The target is a bacterial MmcQ/YjbR family DNA-binding protein.

Target sequence: MGYPWLDEYCTAKRGAVRDYKVEWDAVRYLLCDKMFAMRGTEKTGRAIITLKLLPEEGEFLRRQYADIIPGYYMNKQHWNSVYLDGAVPEDVLRGMVDKSYELLLASLTKQQRAQVTGE

Starting nanobody, numbered sequentially: QVQLVESGGGSVQAGGSLRLSCAASGSVSNIAIIGWYRQAPGKQRELVAAILSYGPISYADFVKGRFTISRDNAKNTVYLQMNSLKPEDTAVYYCKAIVMDRARGGSTNHYWGQGTQVTVSS

Predicted structure:
């Protein structure tokens, strides 16, 4: 609805696997079995995407954008949820997805990173 | 490693303006957040303004439109334009960078400049 590009953008990340988690009625985007994004709903029924950021980035963004909240289903130090019916600019949301993927990539072993990047 | 060098501080009368510069060098592509803090004597260091690597800007409430942060990516330099200065803006202004450590699982390192004095007389 507000971000029709989002599913494709997340799925197109190199090495990404898209799956469905029945317990949360949510789509996950994974790299090497680790999640960098999750699309679902929060308890009032609004659609969200939940993304991993540096804690400092999350705090910064939540101060700036009311539609970014601490992660709904995840530890709140690193995970942030974005309302998909909200007003977060597309370039900001793209940047957040990119950072979440980058953080996950940085958490991989050197061998895993090389396999993903082809190096 | 990132090094930060501030310049542009000085003395000015109330109502005046100053422009601070922070030149970054080293592993600048890994900077996630860069910005300005200030510390008046006997007070805690406080955020003034910061900018994320992909553009979003945040200002402390006390700024109230008087200061503008900007960035020149070609020069790896961040600026703080300070207008309508008040005596209470007197402080040492520090540049701060938060840098992602890609080799350590995306943990962060925090780097500070040496600071530049801003003095606003009534």
């Amino acid at each position: 609805m507000g971000y029709p590009w989002l599913d494709e953008y997340c799925t197109a990340k190199r090495g990404a696997v898209r799956d469905y988690k029945v317990e949360w009625d949510a789509v996950r985007y994974l790299l090497c079995d680790k999640m960098f994004a999750m699309r679902g709903t929060e308890k009032t029924g609004r659609a969200i995407i939940t993304l991993k950021l540096l804690p400092e980035e999350g705090e910064f963004l939540r101060r700036q954008y009311a539609d970014i909240i601490p992660g709904y289903y995840m530890n709140k130090q690193h995970w942030n949820s974005v309302y998909l019916d909200g007003a977060v600019p597309e370039d900001v949301l793209r940047g957040m997805v990119d950072k979440s993927y980058e953080l996950l990539l940085a958490s991989l072993t050197k061998q895993q990173r090389a396999q993903v990047t082809g190096e | 490693q990132v090094q930060l060098v501030e310049s542009g501080g000085g003395s000015v009368q109330a109502g005046g303006s100053l422009r601070l510069s922070c030149a970054a060098s080293g592993s600048v592509s890994n900077i996630a957040i860069i910005g300005w803090y200030r510390q008046a004597p006997g007070k805690q260091r406080e955020l003034v303004a910061a900018i994320l690597s992909y553009g979003p800007i945040s200002y402390a409430d006390f700024v109230k439109g008087r200061f503008t942060i900007s960035r020149d990516n070609a020069k790896n330099t961040v600026y703080l334009q300070m207008n309508s200065l008040k005596p209470e803006d007197t402080a040492v202004y520090y540049c701060k960078a938060i840098v992602m450590d890609r080799a350590r699982g995306g943990s962060t390192n925090h780097y500070w400049g040496q600071g530049t004095q801003v003095t606003v007389s009534s």

All structures and outcomes here are model predictions, and experiments might show different effects on binding.

## Mutant 1

L52P+S53N+G106P is expected to hurt badly. In the starting binder, L52 rests against target F60 and L61, while S53 and G106 only graze the surface. The mutant cannot be placed reliably on the target. The prolines may distort CDR2 and CDR3, but no single substitution can be blamed.

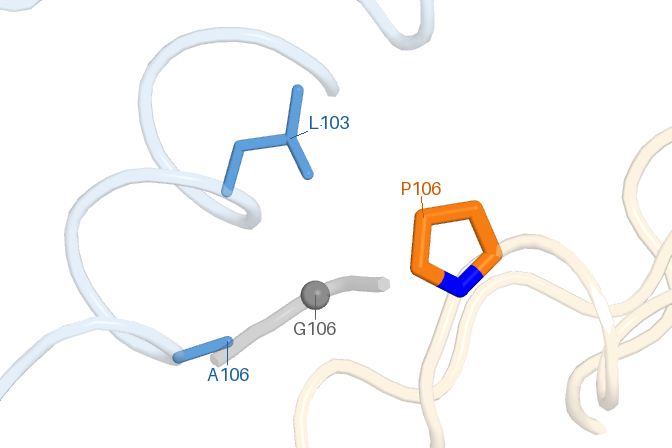
G106P overlaid on the earlier pose near target L103 and A106, with the old residue gray, the new one orange and the target blue. Each close-up shows one of several predicted models, with close polar atoms joined by dashes; some don't hold up in repeat predictions, and the text doesn't count them.

## Mutant 2

T108K is expected to hurt. In CDR3, T108 touches target L54 and hydrogen-bonds to target E56. Lysine keeps the first contact and forms a salt bridge with E56, but binder H110 loses its hydrogen bond to that glutamate. The long side chain may disturb a site the two residues share.

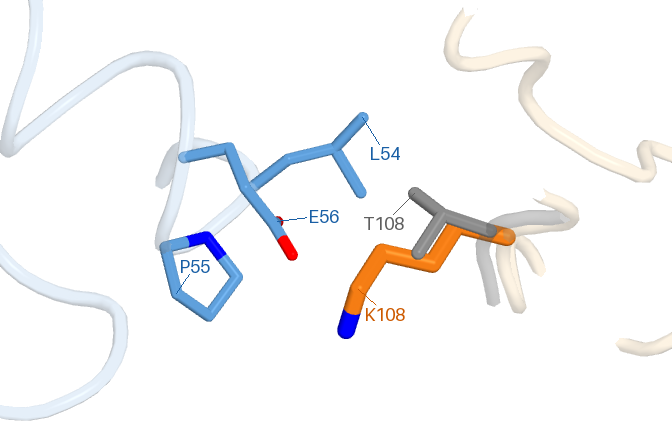
T108K beside target L54, P55 and E56.

## Mutant 3

Y54F+S58Y is expected to help and becomes the best design so far. Without its hydroxyl, the CDR2 ring at 54 stays on target G95 and M96 and trades V92 and K99 for L61. Y58 keeps serine's contact with target F60 and adds R63, while binder I33 and L47 also reach F60. Fuller coverage of this hydrophobic patch may explain the pair's gain.

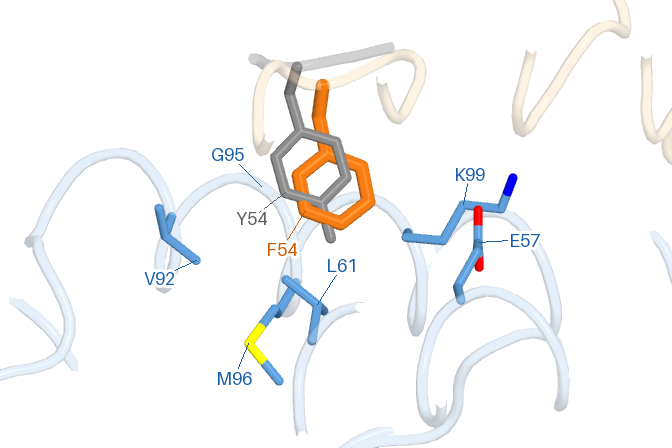
Y54F among target L61, V92, G95, M96 and K99.

## Mutant 4

Together, F54Q+R102H+G105I are expected to hurt. Q54 hydrogen-bonds to target E57 but leaves L61 and M96, and H102 in CDR3 lacks arginine's salt bridge to target E102. These losses seem to outweigh the closer fit of I105 against target A106 and S107.

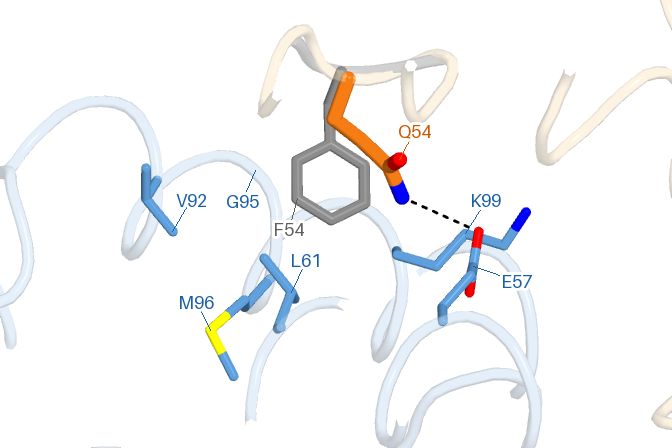
F54Q with target E57, L61, G95 and M96.

## Mutant 5

R102D+T108I is expected to hurt considerably. Aspartate gives up the salt bridge to target E102, whose charge it shares. Isoleucine still touches target L54 but has no hydroxyl for E56, and binder H110 loses its bond there too, leaving both glutamates short of polar partners.

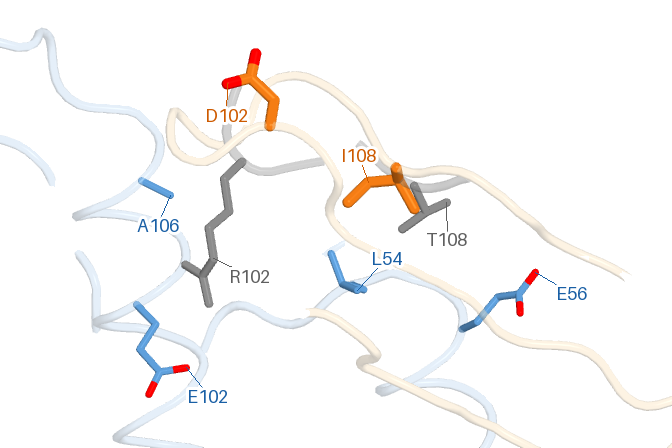
T108I and R102D near target L54, E56 and E102.

## Mutant 6

F54E+M100R is expected to hurt severely, and no dependable complex emerges. F54 had covered target L61, G95 and M96, and M100 had met target L103. Both become charged, and burying glutamate in the ring's nonpolar site could be costly, though the two effects are not separated.

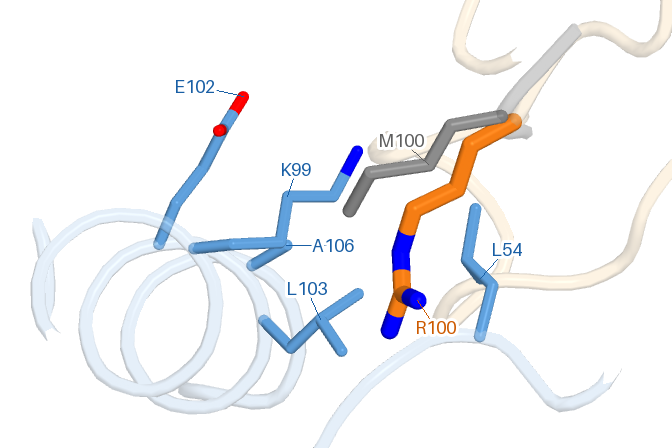
M100R overlaid on the earlier pose near target L54, K99 and L103.

## Mutant 7

The combination I33N+F54L+T108K is expected to hurt greatly, and its placement is uncertain. It puts a polar group where I33 of CDR1 lay against target E56, E57 and F60, removes the ring at 54, and repeats the unfavorable lysine at 108. All three could contribute.

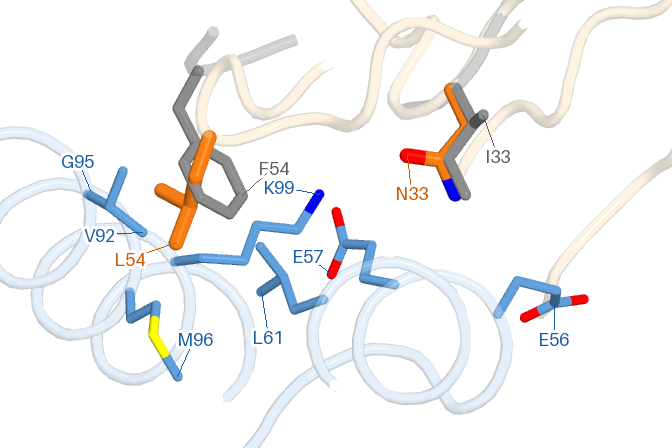
F54L and I33N overlaid on the earlier pose near target E56, E57, L61 and M96.

## Mutant 8

G105P is expected to help, so it is carried forward. Glycine only brushed target A106 and S107, whereas proline sits against these helical residues, and the backbone of binder G106 gains a hydrogen bond to target H78. Binder M100 shifts from target L103 to L54, and R102 packs less closely with target E102. Proline may both fill space and steady CDR3.

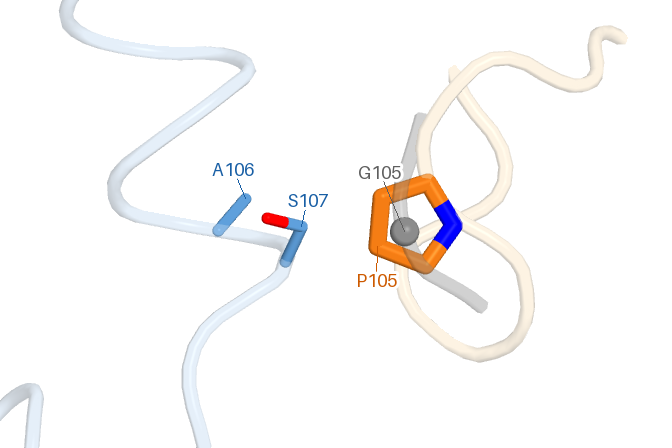
G105P beside target A106 and S107.

## Mutant 9

I33T+P105G is expected to hurt a great deal. T33 and binder S53 gain hydrogen bonds to target E57, but isoleucine's packing on target E56, E57 and F60 disappears. CDR3 also loses the proline contacts and its bonds from G106 to target H78 and from T108 to target E56. The new polar contacts apparently cannot compensate.

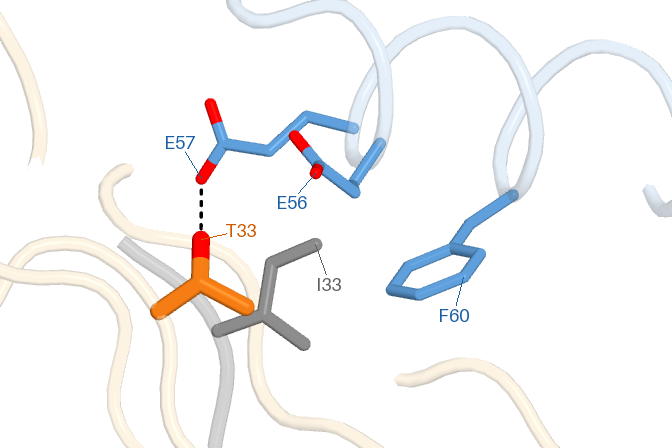
I33T with target E56, E57 and F60.

## Mutant 10

On its own, I98A is expected to hurt badly. This CDR3 isoleucine leans on target E56, and alanine makes no lasting contact. The methyl group probably leaves a gap beside the glutamate.

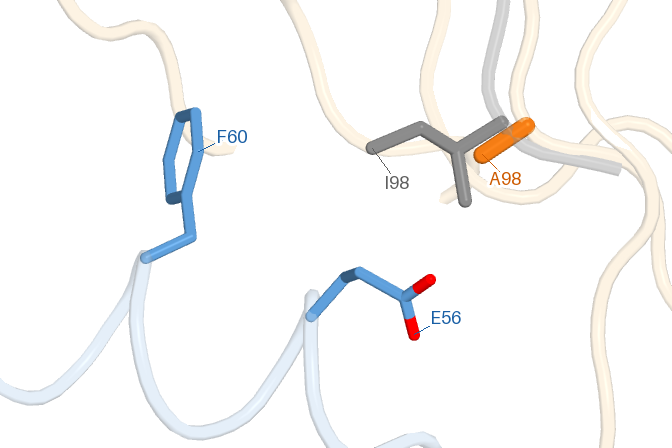
I98A near target E56 and F60.

## Mutant 11

T108S is expected to make little difference and is not kept. Serine preserves the hydrogen bond to target E56 but loses threonine's packing on L54 and E56, while binder M100 regains target L103. The hydroxyl appears to matter more than the methyl.

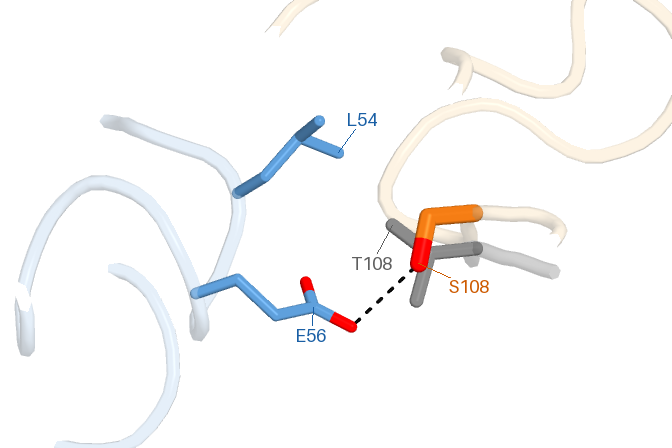
T108S beside target L54 and E56.

## Mutant 12

L52Y+Y58I+I98D is expected to hurt severely, with no reliable binding arrangement. Tyrosine may crowd the space L52 fills against target E57, F60 and L61, and position 58 loses the ring that met target F60 and R63. Aspartate at 98 could also repel target E56.

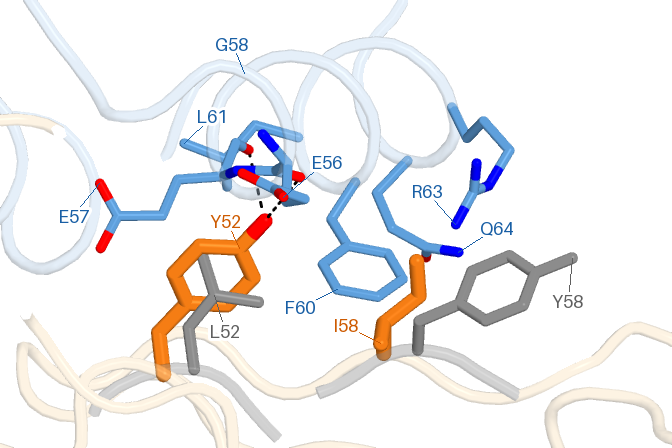
L52Y and Y58I with target E57, F60, L61 and R63.

## Mutant 13

N30D+Y58Q+T108S is expected to help, and all three substitutions join the best design so far. Q58 stays on target F60 and exchanges R63 for Q64, while S108 holds the bond to target E56. Binder M100 adds target L103, and binder A50 leaves F60. Position 30 in CDR1 has no stable contact before or after. Since T108S alone was neutral, the gain may involve the other two, but the contacts do not clearly explain it.

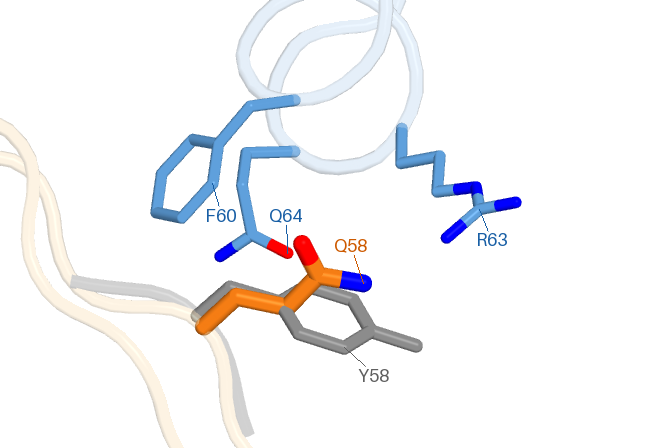
Y58Q with target F60, R63 and Q64.

## Mutant 14

The CDR2 pair I51L+P56L is expected to hurt. Position 51 only skims target F60 either way. L56 keeps target V92 but swaps L61 for F60, and binder Q58 leaves target Q64 to bond with R63. Losing proline may alter the loop's shape.

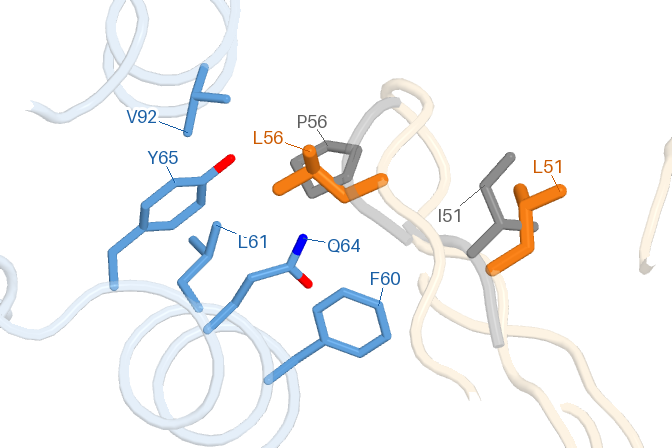
P56L and I51L near target F60, L61, Q64 and V92.

## Mutant 15

Little change is expected from P105G, so proline stays. Contact with target A106 and S107 fades, while binder S108 picks up target L54. Proline's earlier benefit seems to depend on the surrounding sequence, and this result points toward I33T as the larger problem in mutant 9.

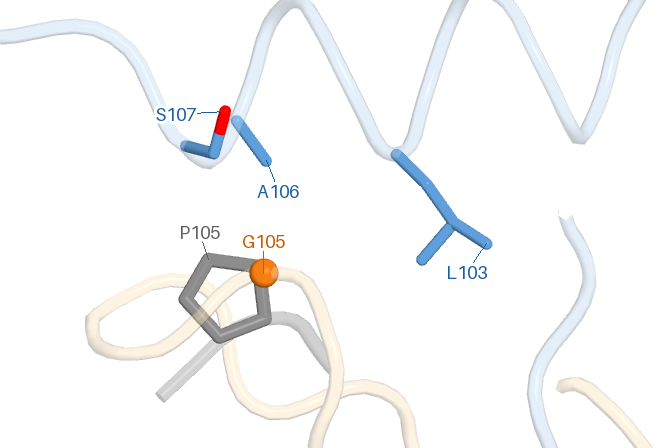
P105G near target L103, A106 and S107.

## Mutant 16

I98V+G106L is expected neither to help nor to hurt, and is not adopted. Valine, unlike alanine, still reaches target E56. L106 retains the backbone bond to target H78 and adds packing against K52 and H78, with no net benefit for the pair.

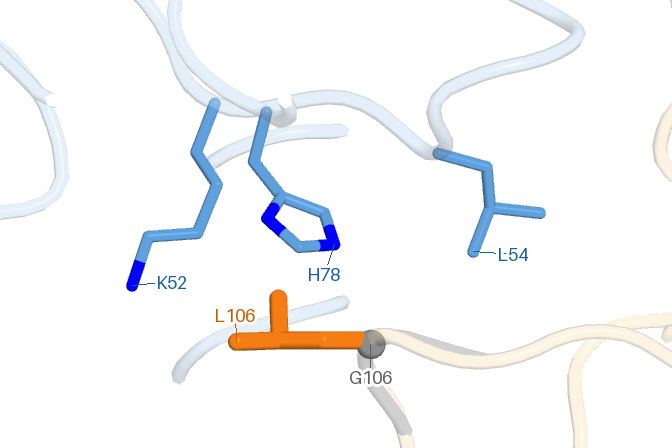
G106L with target K52, L54 and H78.

## Mutant 17

I33L+S107N+H110N is expected to hurt. L33 keeps target F60 but loses E56 and E57, and N110 lacks histidine's hydrogen bond and packing with target E56. Binder position 107 remains at the fringe, near target L54. Reduced contact around E56 is a plausible cause.

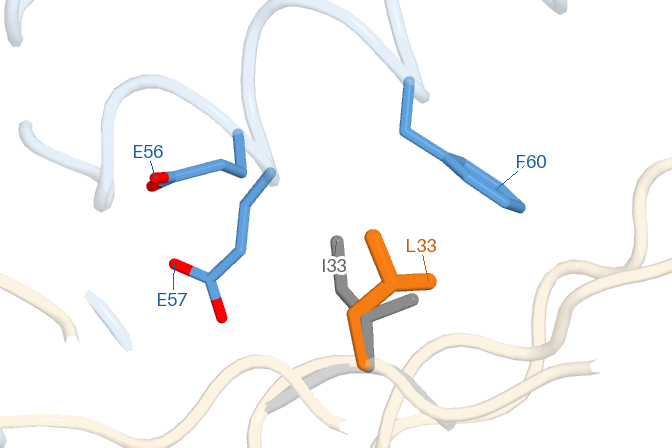
I33L beside target E56, E57 and F60.

## Mutant 18

Q58S+I98V+M100R is expected to be roughly neutral and is not carried forward. S58 retains target F60 and Q64, adding a hydrogen bond to the latter, and V98 still meets target E56. R100 forms a salt bridge with target E57 but leaves L103 and approaches the positive K99, so its effects may cancel.

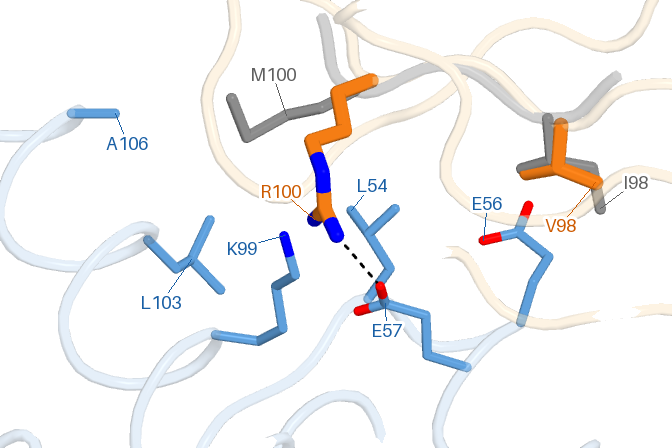
M100R and I98V with target L54, E56, E57, K99 and L103.

## What the predictions favor

The best design overall is mutant 13, which carries N30D+Y54F+S58Q+G105P+T108S. It is predicted to bind far better than the start, with a confidently modelled interface.

Final sequence: QVQLVESGGGSVQAGGSLRLSCAASGSVSDIAIIGWYRQAPGKQRELVAAILSFGPIQYADFVKGRFTISRDNAKNTVYLQMNSLKPEDTAVYYCKAIVMDRARPGSSNHYWGQGTQVTVSS

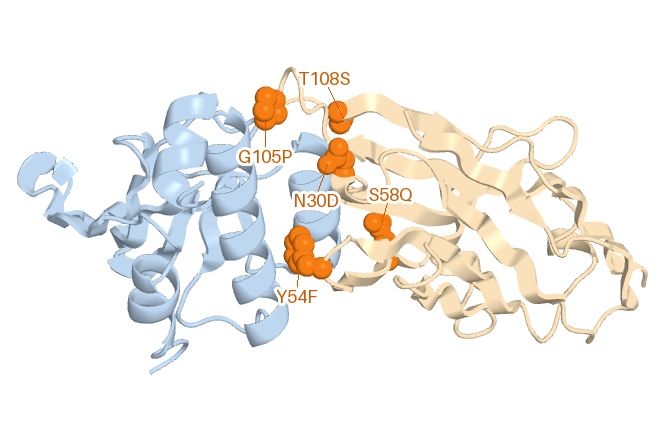
The final complex, with the target pale blue, the binder pale orange and side chains that differ from the start as orange spheres.

The predictions favor hydrophobic coverage of target F60, L61, V92 and M96, supplied by binder I33, L52, F54 and P56. At the edge of this patch, position 58 can be polar, and the backbone of binder I57 bonds to target Q64. Target E56 is best served by a branched nonpolar residue at 98, a small hydroxyl side chain at 108 and histidine at 110. Proline at 105 suits target A106 and S107, though it helps in only one of two backgrounds.

The clearest things to avoid are alanine at 98 and lysine at 108. Combined substitutions also argue against polar residues at 33 or 54 and against replacing L52 or P56. An added salt bridge or hydrogen bond is not expected to pay off if it displaces these contacts.